# Designing a nanobody against an ABM domain protein

How does a binder grip a surface where oily and charged groups lie side by side? On this ABM domain-containing protein from Alphaproteobacteria, the site mixes methionine, leucine and aromatic rings with acidic side chains, mostly on beta strands. Covering the nonpolar groups can be rewarding, but burying a charge without a partner is costly.

The target sequence is MIVRTWMAYAKPDNARAYRDHLTAHVIPKLQKLHGFEGLELCSAQRGDLVELLVISRWESMDAVKAFAGPKPERAVVEPGAQAVLEEFDDVVFHYEVALDAPGA

The starting nanobody is QVQLVETGGGLVQTGGSLRLSCKASGRTSSIKGMGWFRQAPGKERDFVAKIRFILNSTTYADSVKGRFTISRDNASNMVYLLMNNLKPEDTAVYYCAAAISLRGVGEIPSTYDYWGQGTQVTVSS

In silico complex, binder last:
Amino acid sequence: MIVRTWMAYAKPDNARAYRDHLTAHVIPKLQKLHGFEGLELCSAQRGDLVELLVISRWESMDAVKAFAGPKPERAVVEPGAQAVLEEFDDVVFHYEVALDAPGA
Amino acid sequence: QVQLVETGGGLVQTGGSLRLSCKASGRTSSIKGMGWFRQAPGKERDFVAKIRFILNSTTYADSVKGRFTISRDNASNMVYLLMNNLKPEDTAVYYCAAAISLRGVGEIPSTYDYWGQGTQVTVSS
């Protein structure tokens, strides 16, 4: 299992708009892809901005490449998302899950 | 590609002040933040200070807090390190570094994507 992480910043109202964009436009497309295992949107207030961390889970790097193309370390950021973000990474980080311990 | 050039190093007395400059050139729009590191002879590169360009968020090593200030010139691709109340233990080669990811702006050298050649700072007693 592969974890794919991406970071961005938005104004508080636009962080909500980003979540709505993700829900309406991005997540439905991801859910149709073979090997997509899920997504979490995490947020934290940082001064006047909200730090956003998108964590997606994938079966394999091949599944990630089917979504992101042959250079999977490049971020896939739709124009609608770009319009509501103050700053975002053009690169993403991938991690192989080394330990997956369930809760009680 | 990004190039970084440090300037402003030199010899200074204990208790003195010095300002280092780091000029970035090339594809600078991709830079998310910059850091200063230092390396004394026979030692590893140690974290000194970092600035994340969003919010101008700054972080300092404990050994320099209250004495050093990292800042950015919004009109240029310049990052500065103002060093006050210098001590002999501050003697080192100082390096600037740039990261092209928000997570890359850290306290560990390996998270940075581009490095300058360094500038010598020598603090005499």
């Amino acid at each position: 299992m592969i974890v794919r992480t991406w970071m961005a910043y938005a104004k508080p109202d636009n962080a909500r708009a980003y979540r709505d964009h993700l829900t309406a436009h991005v997540i439905p497309k991801l859910q149709k892809l073979h090997g997509f295992e899920g997504l979490e949107l995490c947020s934290a207030q940082r001064g006047d901005l909200v730090e956003l961390l998108v964590i997606s889970r994938w079966e394999s790097m091949d599944a990630v490449k089917a979504f992101a193309g042959p250079k999977p370390e490049r971020a896939v950021v739709e124009p609608g998302a770009q319009a509501v973000l103050e700053e975002f990474d053009d690169v993403v980080f991938h991690y192989e899950v080394a330990l997956d311990a369930p809760g009680a | 590609q990004v190039q970084l050039v440090e300037t402003g190093g030199g010899l200074v007395q204990t208790g003195g002040s010095l300002r280092l400059s780091c000029k970035a050139s090339g594809r600078t729009s991709s830079i998310k933040g910059m850091g200063w590191f230092r390396q004394a002879p026979g030692k590893e590169r140690d974290f000194v200070a970092k600035i994340r360009f969003i919010l101008n968020s700054t972080t300092y090593a404990d050994s320099v807090k209250g004495r050093f200030t990292i800042s950015r010139d919004n009109a240029s691709n310049m990052v500065y390190l103002l060093m006050n109340n210098l001590k002999p233990e501050d003697t080192a080669v100082y390096y600037c570094a740039a990261a092209i990811s928000l997570r890359g702006v850290g306290e560990i050298p390996s998270t940075y994507d581009y490095w300058g050649q360094g500038t010598q700072v020598t603090v005499s007693s």

Residues are numbered sequentially along each chain, not by an antibody scheme. All structures and effects here come from computation, and none from experiment. Each design is made from, and compared with, the best one so far, called the incumbent.

## 1. E107G

Problem: The binder's Glu107, in CDR3, has no stable contact with the target. What happens with E107G?

Solution: The change is expected to hurt, and the incumbent stays. The complex can no longer be modelled reliably. Contacts do not explain this, though glycine may loosen the loop.

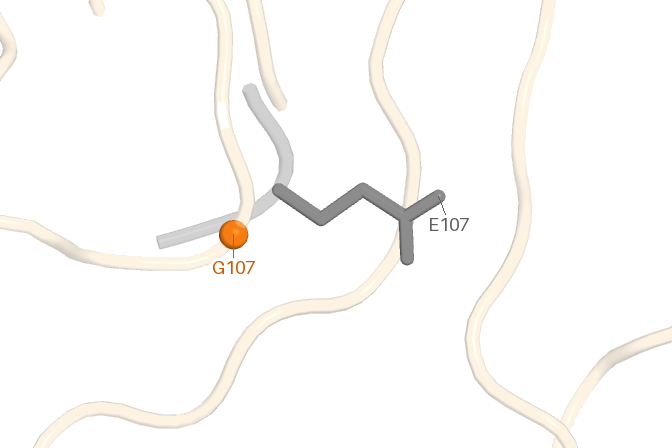
E107G, with no target residue close enough to draw; close-ups show the old side chain in gray, the new in orange and target residues in blue. Throughout, dashed lines are the polar contacts of just the one model drawn; a bond that most other predictions lack is treated as absent in the text.

## 2. K32W

Problem: In CDR1, the binder's Lys32 lies against the target's Glu87, forms a salt bridge with it and hydrogen-bonds to the Phe88 backbone. How does K32W fare?

Solution: Tryptophan is expected to hurt and is dropped. No trustworthy binding geometry emerges. A bulky, neutral ring probably cannot stand in for a flexible, positive side chain at this acidic edge.

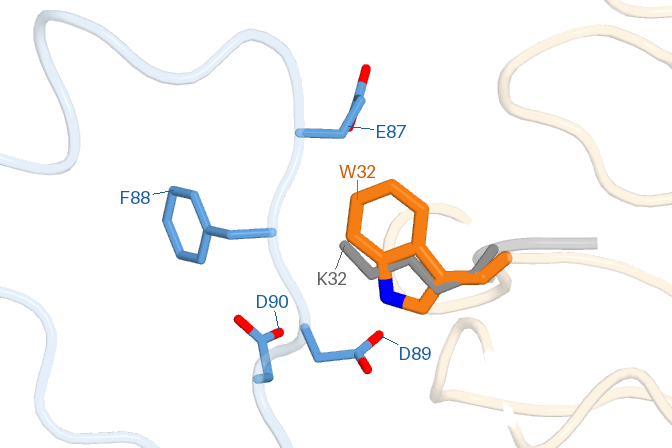
K32W beside the target's Glu87, Phe88, Asp89 and Asp90.

## 3. S101A and L102F

Problem: In CDR3, Ser101 rests on the target's Phe93. The binder's Leu102 touches the target's Met7, Tyr9, Glu87 and Asp89, and its backbone hydrogen-bonds to Asp89. What do S101A and L102F do together?

Solution: The pair is expected to help and becomes the incumbent. Ala101 still meets Phe93, while Phe102 keeps leucine's contacts and adds the target's Phe88. Elsewhere, the binder's Lys32 retains its salt bridge but no longer nestles against Glu87, and its Arg52 loses bonds to the target's Tyr9 and Glu51. The ring may fill the space better, but neither change can be credited alone.

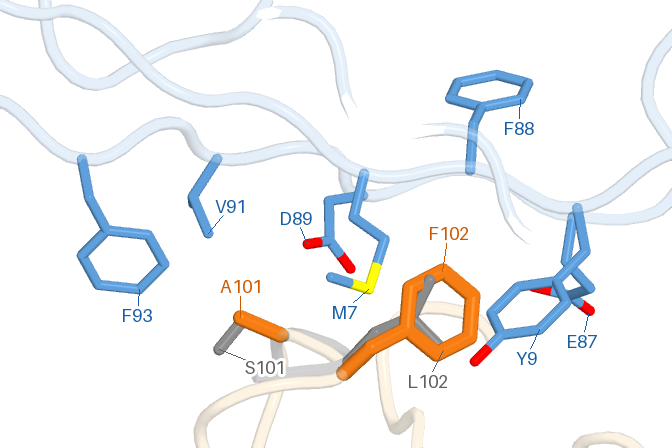
S101A and L102F among the target's Met7, Tyr9, Glu87, Phe88, Asp89 and Phe93.

## 4. A101T

Problem: The binder's Ala101 touches the target's Phe93. What does the branched side chain of A101T bring?

Solution: It is expected to make little difference, so alanine stays. Threonine reaches the target's Asp89 and Val91 as well as Phe93. There seems to be room here, but extra contact need not be a gain.

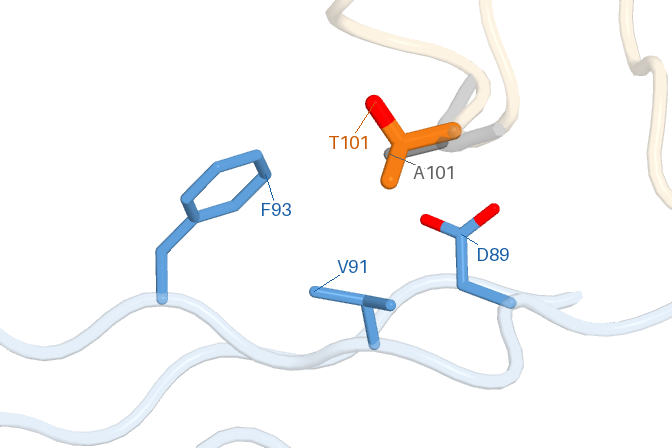
A101T near the target's Asp89, Val91 and Phe93.

## 5. F102T

Problem: The binder's Phe102 sits among the target's Met7, Tyr9, Glu87, Phe88 and Asp89. How does the small, polar residue of F102T compare?

Solution: This change is expected to hurt and is not kept. Threonine holds Met7, Tyr9 and the backbone bond, and adds a hydrogen bond to Asp89, but gives up Glu87 and Phe88. The binder's Arg103 also loses its hydrogen bond to the target's Tyr95. The new bond apparently cannot repay the lost coverage.

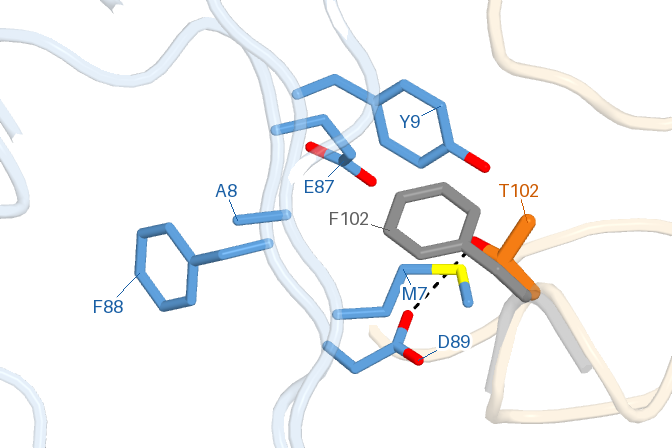
F102T with the target's Met7, Tyr9, Glu87, Phe88 and Asp89.

## 6. A101G

Problem: The methyl group of the binder's Ala101 meets the target's Phe93. What follows when A101G removes it?

Solution: Glycine is expected to hurt badly, and alanine remains. The model finds no convincing placement for the binder. Serine, alanine and threonine all touch Phe93, whereas glycine has no side chain to offer and may also make CDR3 too flexible.

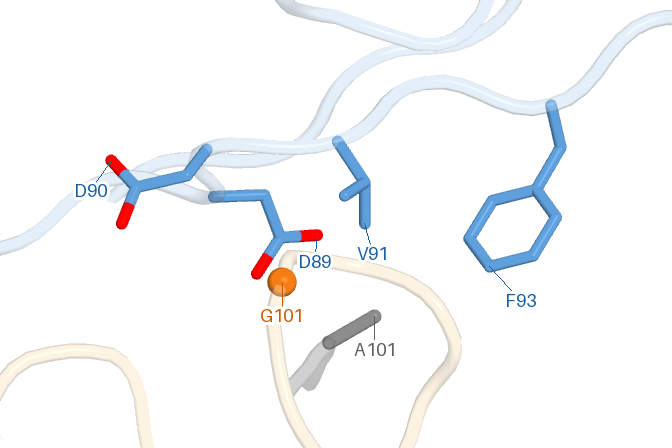
A101G laid onto the earlier design's pose, near the target's Asp89, Val91 and Phe93.

## 7. K32R and L55G

Problem: The binder's Lys32 bonds to the target's Glu87 and Phe88 backbone, while Leu55 in CDR2 leans on the target's Arg46 and Leu49. What comes of K32R with L55G?

Solution: Together they are expected to hurt, leaving the incumbent in place. Arg32 keeps the backbone bond but pairs with the target's Asp89 and Asp90 instead of Glu87. Gly55 makes no lasting contact, and the binder's Arg52 regains its bonds to the target's Tyr9 and Glu51. Either the shifted salt bridge or the missing leucine could be responsible.

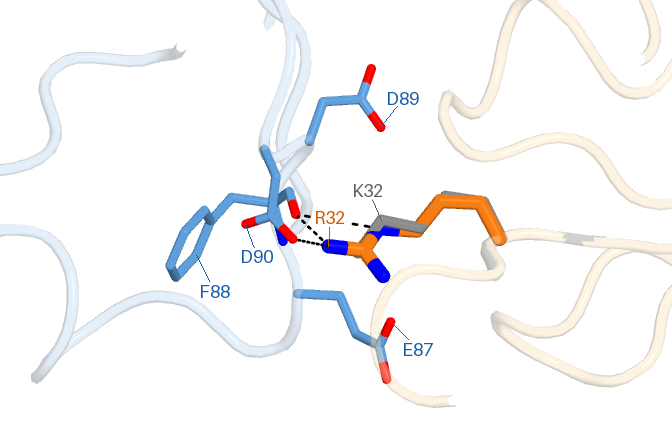
K32R beside the target's Glu87, Phe88, Asp89 and Asp90.

## 8. I54S and R103T

Problem: Ile54 in CDR2 touches the target's Tyr9, Leu49 and Glu87. Arg103 in CDR3 lies on the target's Phe93 and hydrogen-bonds to Tyr95. How do I54S and R103T fare?

Solution: A large loss is expected, so neither is kept. The binder's position becomes uncertain. Serine offers less nonpolar surface and threonine lacks arginine's reach, but their separate costs are unknown.

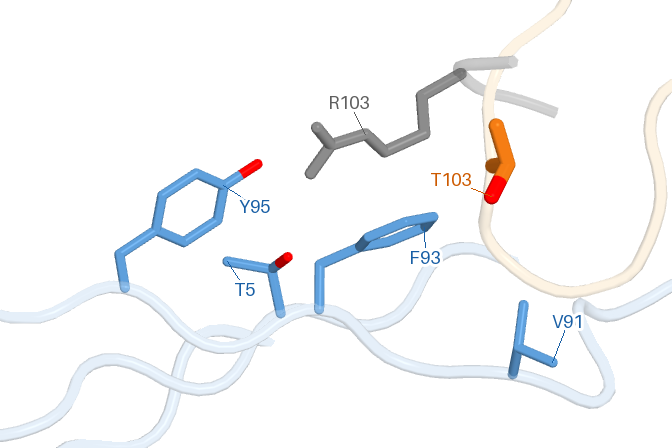
R103T laid onto the earlier design's pose, near the target's Thr5, Val91, Phe93 and Tyr95.

## 9. I54V

Problem: The binder's Ile54 contacts the target's Tyr9, Leu49 and Glu87. What is the effect of I54V, which is one carbon smaller?

Solution: Valine is expected to help, and this design takes over as incumbent. It keeps Tyr9 and Glu87 but releases Leu49, and the binder's Leu55 now reaches Tyr9. A smaller, still nonpolar side chain may let CDR2 settle against that ring.

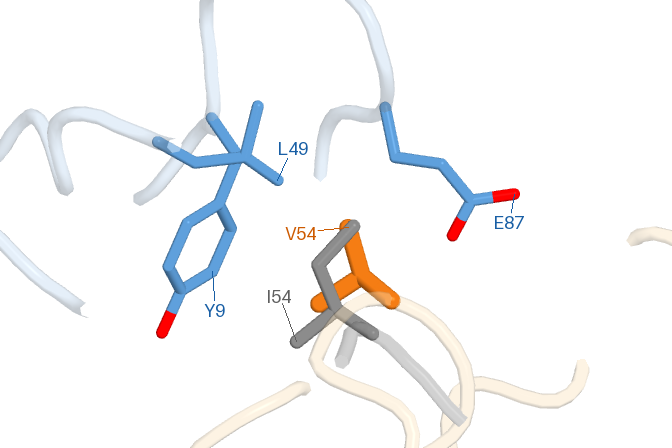
I54V with the target's Tyr9, Leu49 and Glu87.

## 10. F102R

Problem: The ring of the binder's Phe102 lies by the target's Met7, Tyr9 and Phe88, and also by the acidic Glu87 and Asp89. How does the positive charge of F102R fare there?

Solution: Arginine is expected to hurt severely and is discarded. No dependable model of the complex results. Despite the nearby acids, this spot probably calls for a nonpolar group and penalizes a buried charge.

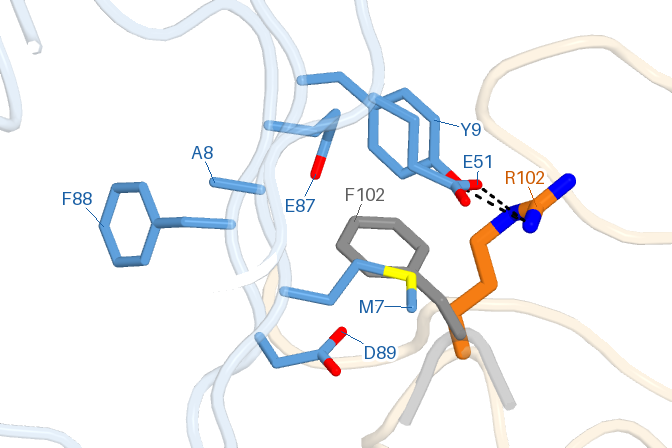
F102R among the target's Met7, Tyr9, Glu51, Glu87, Phe88 and Asp89.

## 11. K32V and L55K

Problem: The binder's Lys32 bonds to the target's Glu87 and Phe88, and its Leu55 touches the target's Tyr9, Arg46 and Leu49. What happens with K32V and L55K?

Solution: The combination is expected to hurt greatly, and the incumbent holds. The binding mode is left unresolved. Valine cannot form the salt bridge, and the new lysine would bring a positive charge near Arg46; either or both may matter.

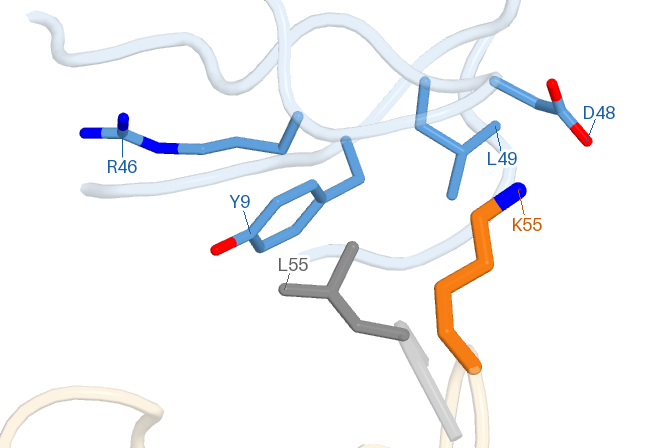
L55K laid onto the earlier design's pose, near the target's Tyr9, Arg46, Asp48 and Leu49.

## 12. R27Y

Problem: Arg27 in CDR1 has no consistent partner on the target. What does R27Y do?

Solution: The change is expected to be roughly neutral, and arginine stays. Tyrosine only grazes the target's Asp90, probably too lightly to matter.

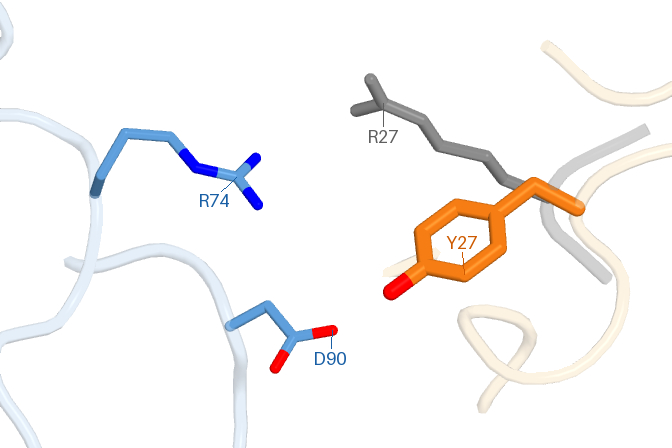
R27Y near the target's Arg74 and Asp90.

## 13. R52M

Problem: Arg52 in CDR2 makes no stable target contact in the incumbent. How does R52M compare?

Solution: Methionine is expected to help and is carried forward. It lies against the target's Tyr9. A flexible, nonpolar side chain probably suits that ring better than a charge with no steady partner.

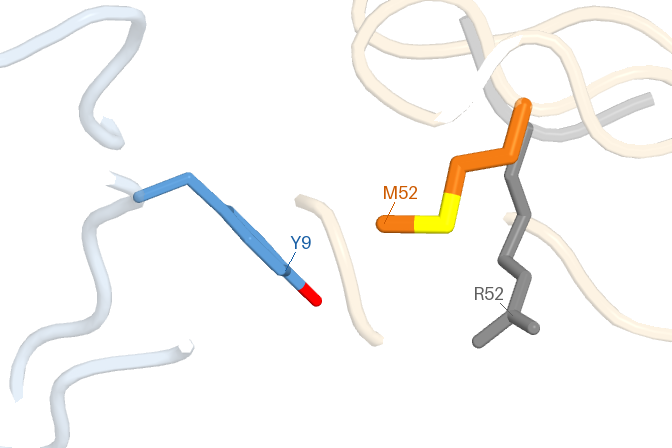
R52M beside the target's Tyr9.

## 14. M34V

Problem: The binder's Met34, in CDR1, has no lasting contact with the target. Does M34V matter?

Solution: No real effect is expected, so methionine remains. Valine also stays clear of the target, and the binder seems to tolerate either nonpolar residue.

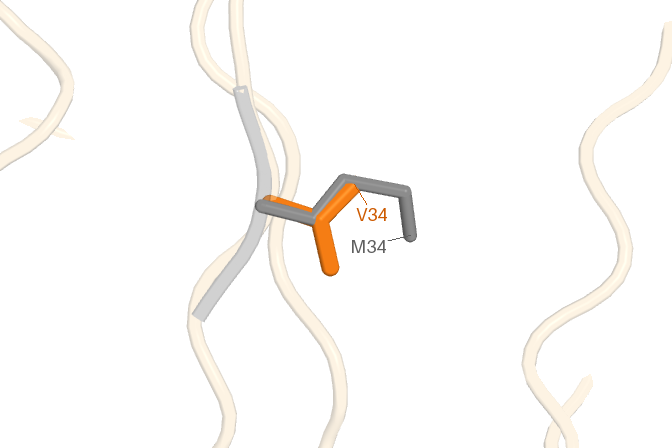
M34V, with no target residue close enough to draw.

## 15. S30R

Problem: Ser30 in CDR1 just brushes the target's Asp90. What does S30R contribute?

Solution: It is expected to leave binding about the same and is not adopted. Arginine does form a salt bridge with Asp90, but at the rim of an interface, competition from water may cancel the benefit.

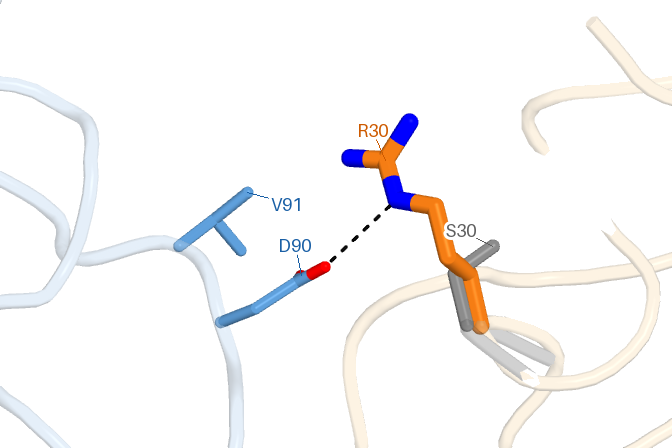
S30R near the target's Asp90 and Val91.

## 16. M52G and F102L

Problem: The binder's Met52 rests on the target's Tyr9, and its Phe102 spans the target's Met7, Tyr9, Glu87, Phe88 and Asp89. What results from M52G with F102L?

Solution: These changes are expected to hurt substantially, and both are dropped. Gly52 loses hold of Tyr9, and Leu102 misses Glu87 and Phe88, although the binder's Lys32 lies against Glu87 again. Thinner nonpolar coverage is the likely cause, with each change's share unknown.

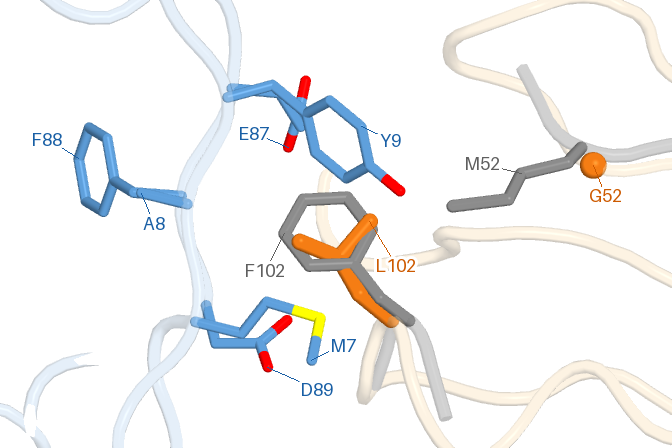
F102L and M52G, with the target's Met7, Tyr9, Glu87, Phe88 and Asp89.

## 17. F102Y

Problem: The binder's Phe102 touches the target's Met7, Tyr9, Glu87, Phe88 and Asp89. What does the added hydroxyl of F102Y do?

Solution: It is expected to hurt a great deal, so phenylalanine stays. Tyrosine hydrogen-bonds to Glu87 but loses Met7, and the binder's Lys32 loses its salt bridge with Glu87. The hydroxyl may shift the ring and compete with lysine for that acid.

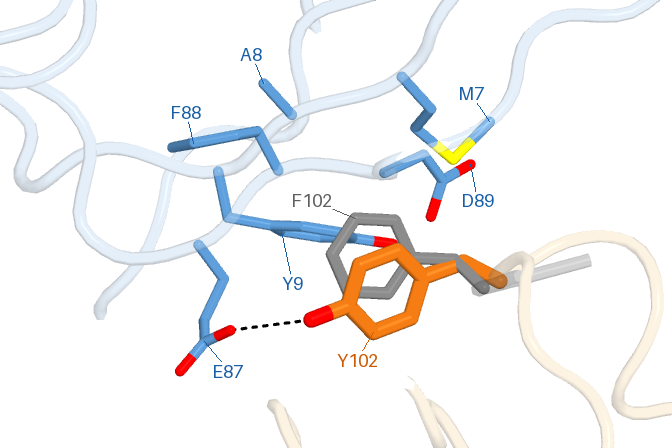
F102Y among the target's Met7, Tyr9, Glu87, Phe88 and Asp89.

## 18. R27K

Problem: In the present incumbent, the binder's Arg27 forms a salt bridge with the target's Asp90. How does R27K fare?

Solution: The expected effect is negligible, and arginine is retained. Lysine has no stable contact, which suggests that the bridge to Asp90 adds little.

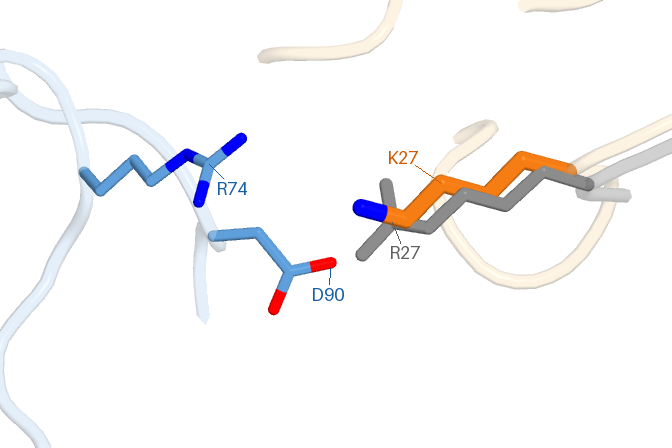
R27K near the target's Arg74 and Asp90.

## 19. R103S

Problem: The binder's Arg103 hydrogen-bonds to the target's Thr5 and Tyr95 and lies across Phe93. What happens with R103S?

Solution: Serine is expected to hurt heavily, and the incumbent stands. It only skims the target's Asp89 and Phe93, and the hydrogen bonds are gone. It is probably too short to reach those partners, as threonine may have been in design 8.

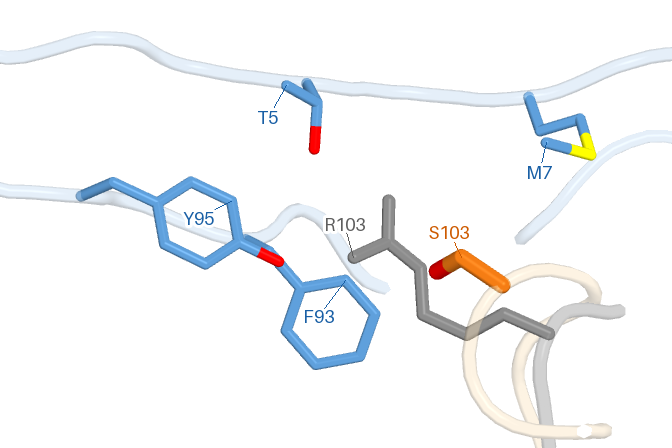
R103S with the target's Thr5, Met7, Phe93 and Tyr95.

## What this target wants

The best design overall is design 13, which carries R52M, I54V, S101A and L102F. It is predicted to bind far better than the starting nanobody, and its interface is modelled with confidence.

Its sequence is QVQLVETGGGLVQTGGSLRLSCKASGRTSSIKGMGWFRQAPGKERDFVAKIMFVLNSTTYADSVKGRFTISRDNASNMVYLLMNNLKPEDTAVYYCAAAIAFRGVGEIPSTYDYWGQGTQVTVSS

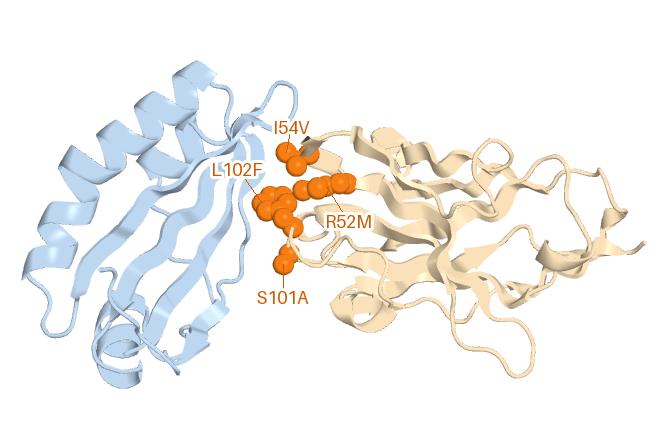
The final complex, with the target in pale blue, the binder in pale orange and side chains that differ from the start as orange spheres.

The predictions favor a nonpolar core flanked by long, positive side chains. At binder position 102, they favor phenylalanine over the target's Met7, Tyr9 and Phe88. The binder's Met52, Val54 and Leu55 gather around the target's Tyr9, although Leu55 is never changed alone. Position 101 suits a small side chain, alanine or threonine, against the target's Phe93. On the flanks, the binder's Lys32 pairs with the target's Glu87, and its Arg103 reaches the target's Thr5, Phe93 and Tyr95.

The predictions argue against polar or charged side chains at binder position 102, glycine at 101 or 107, tryptophan at 32 and a short side chain at 103. Salt bridges to the target's Asp90 appear to offer little.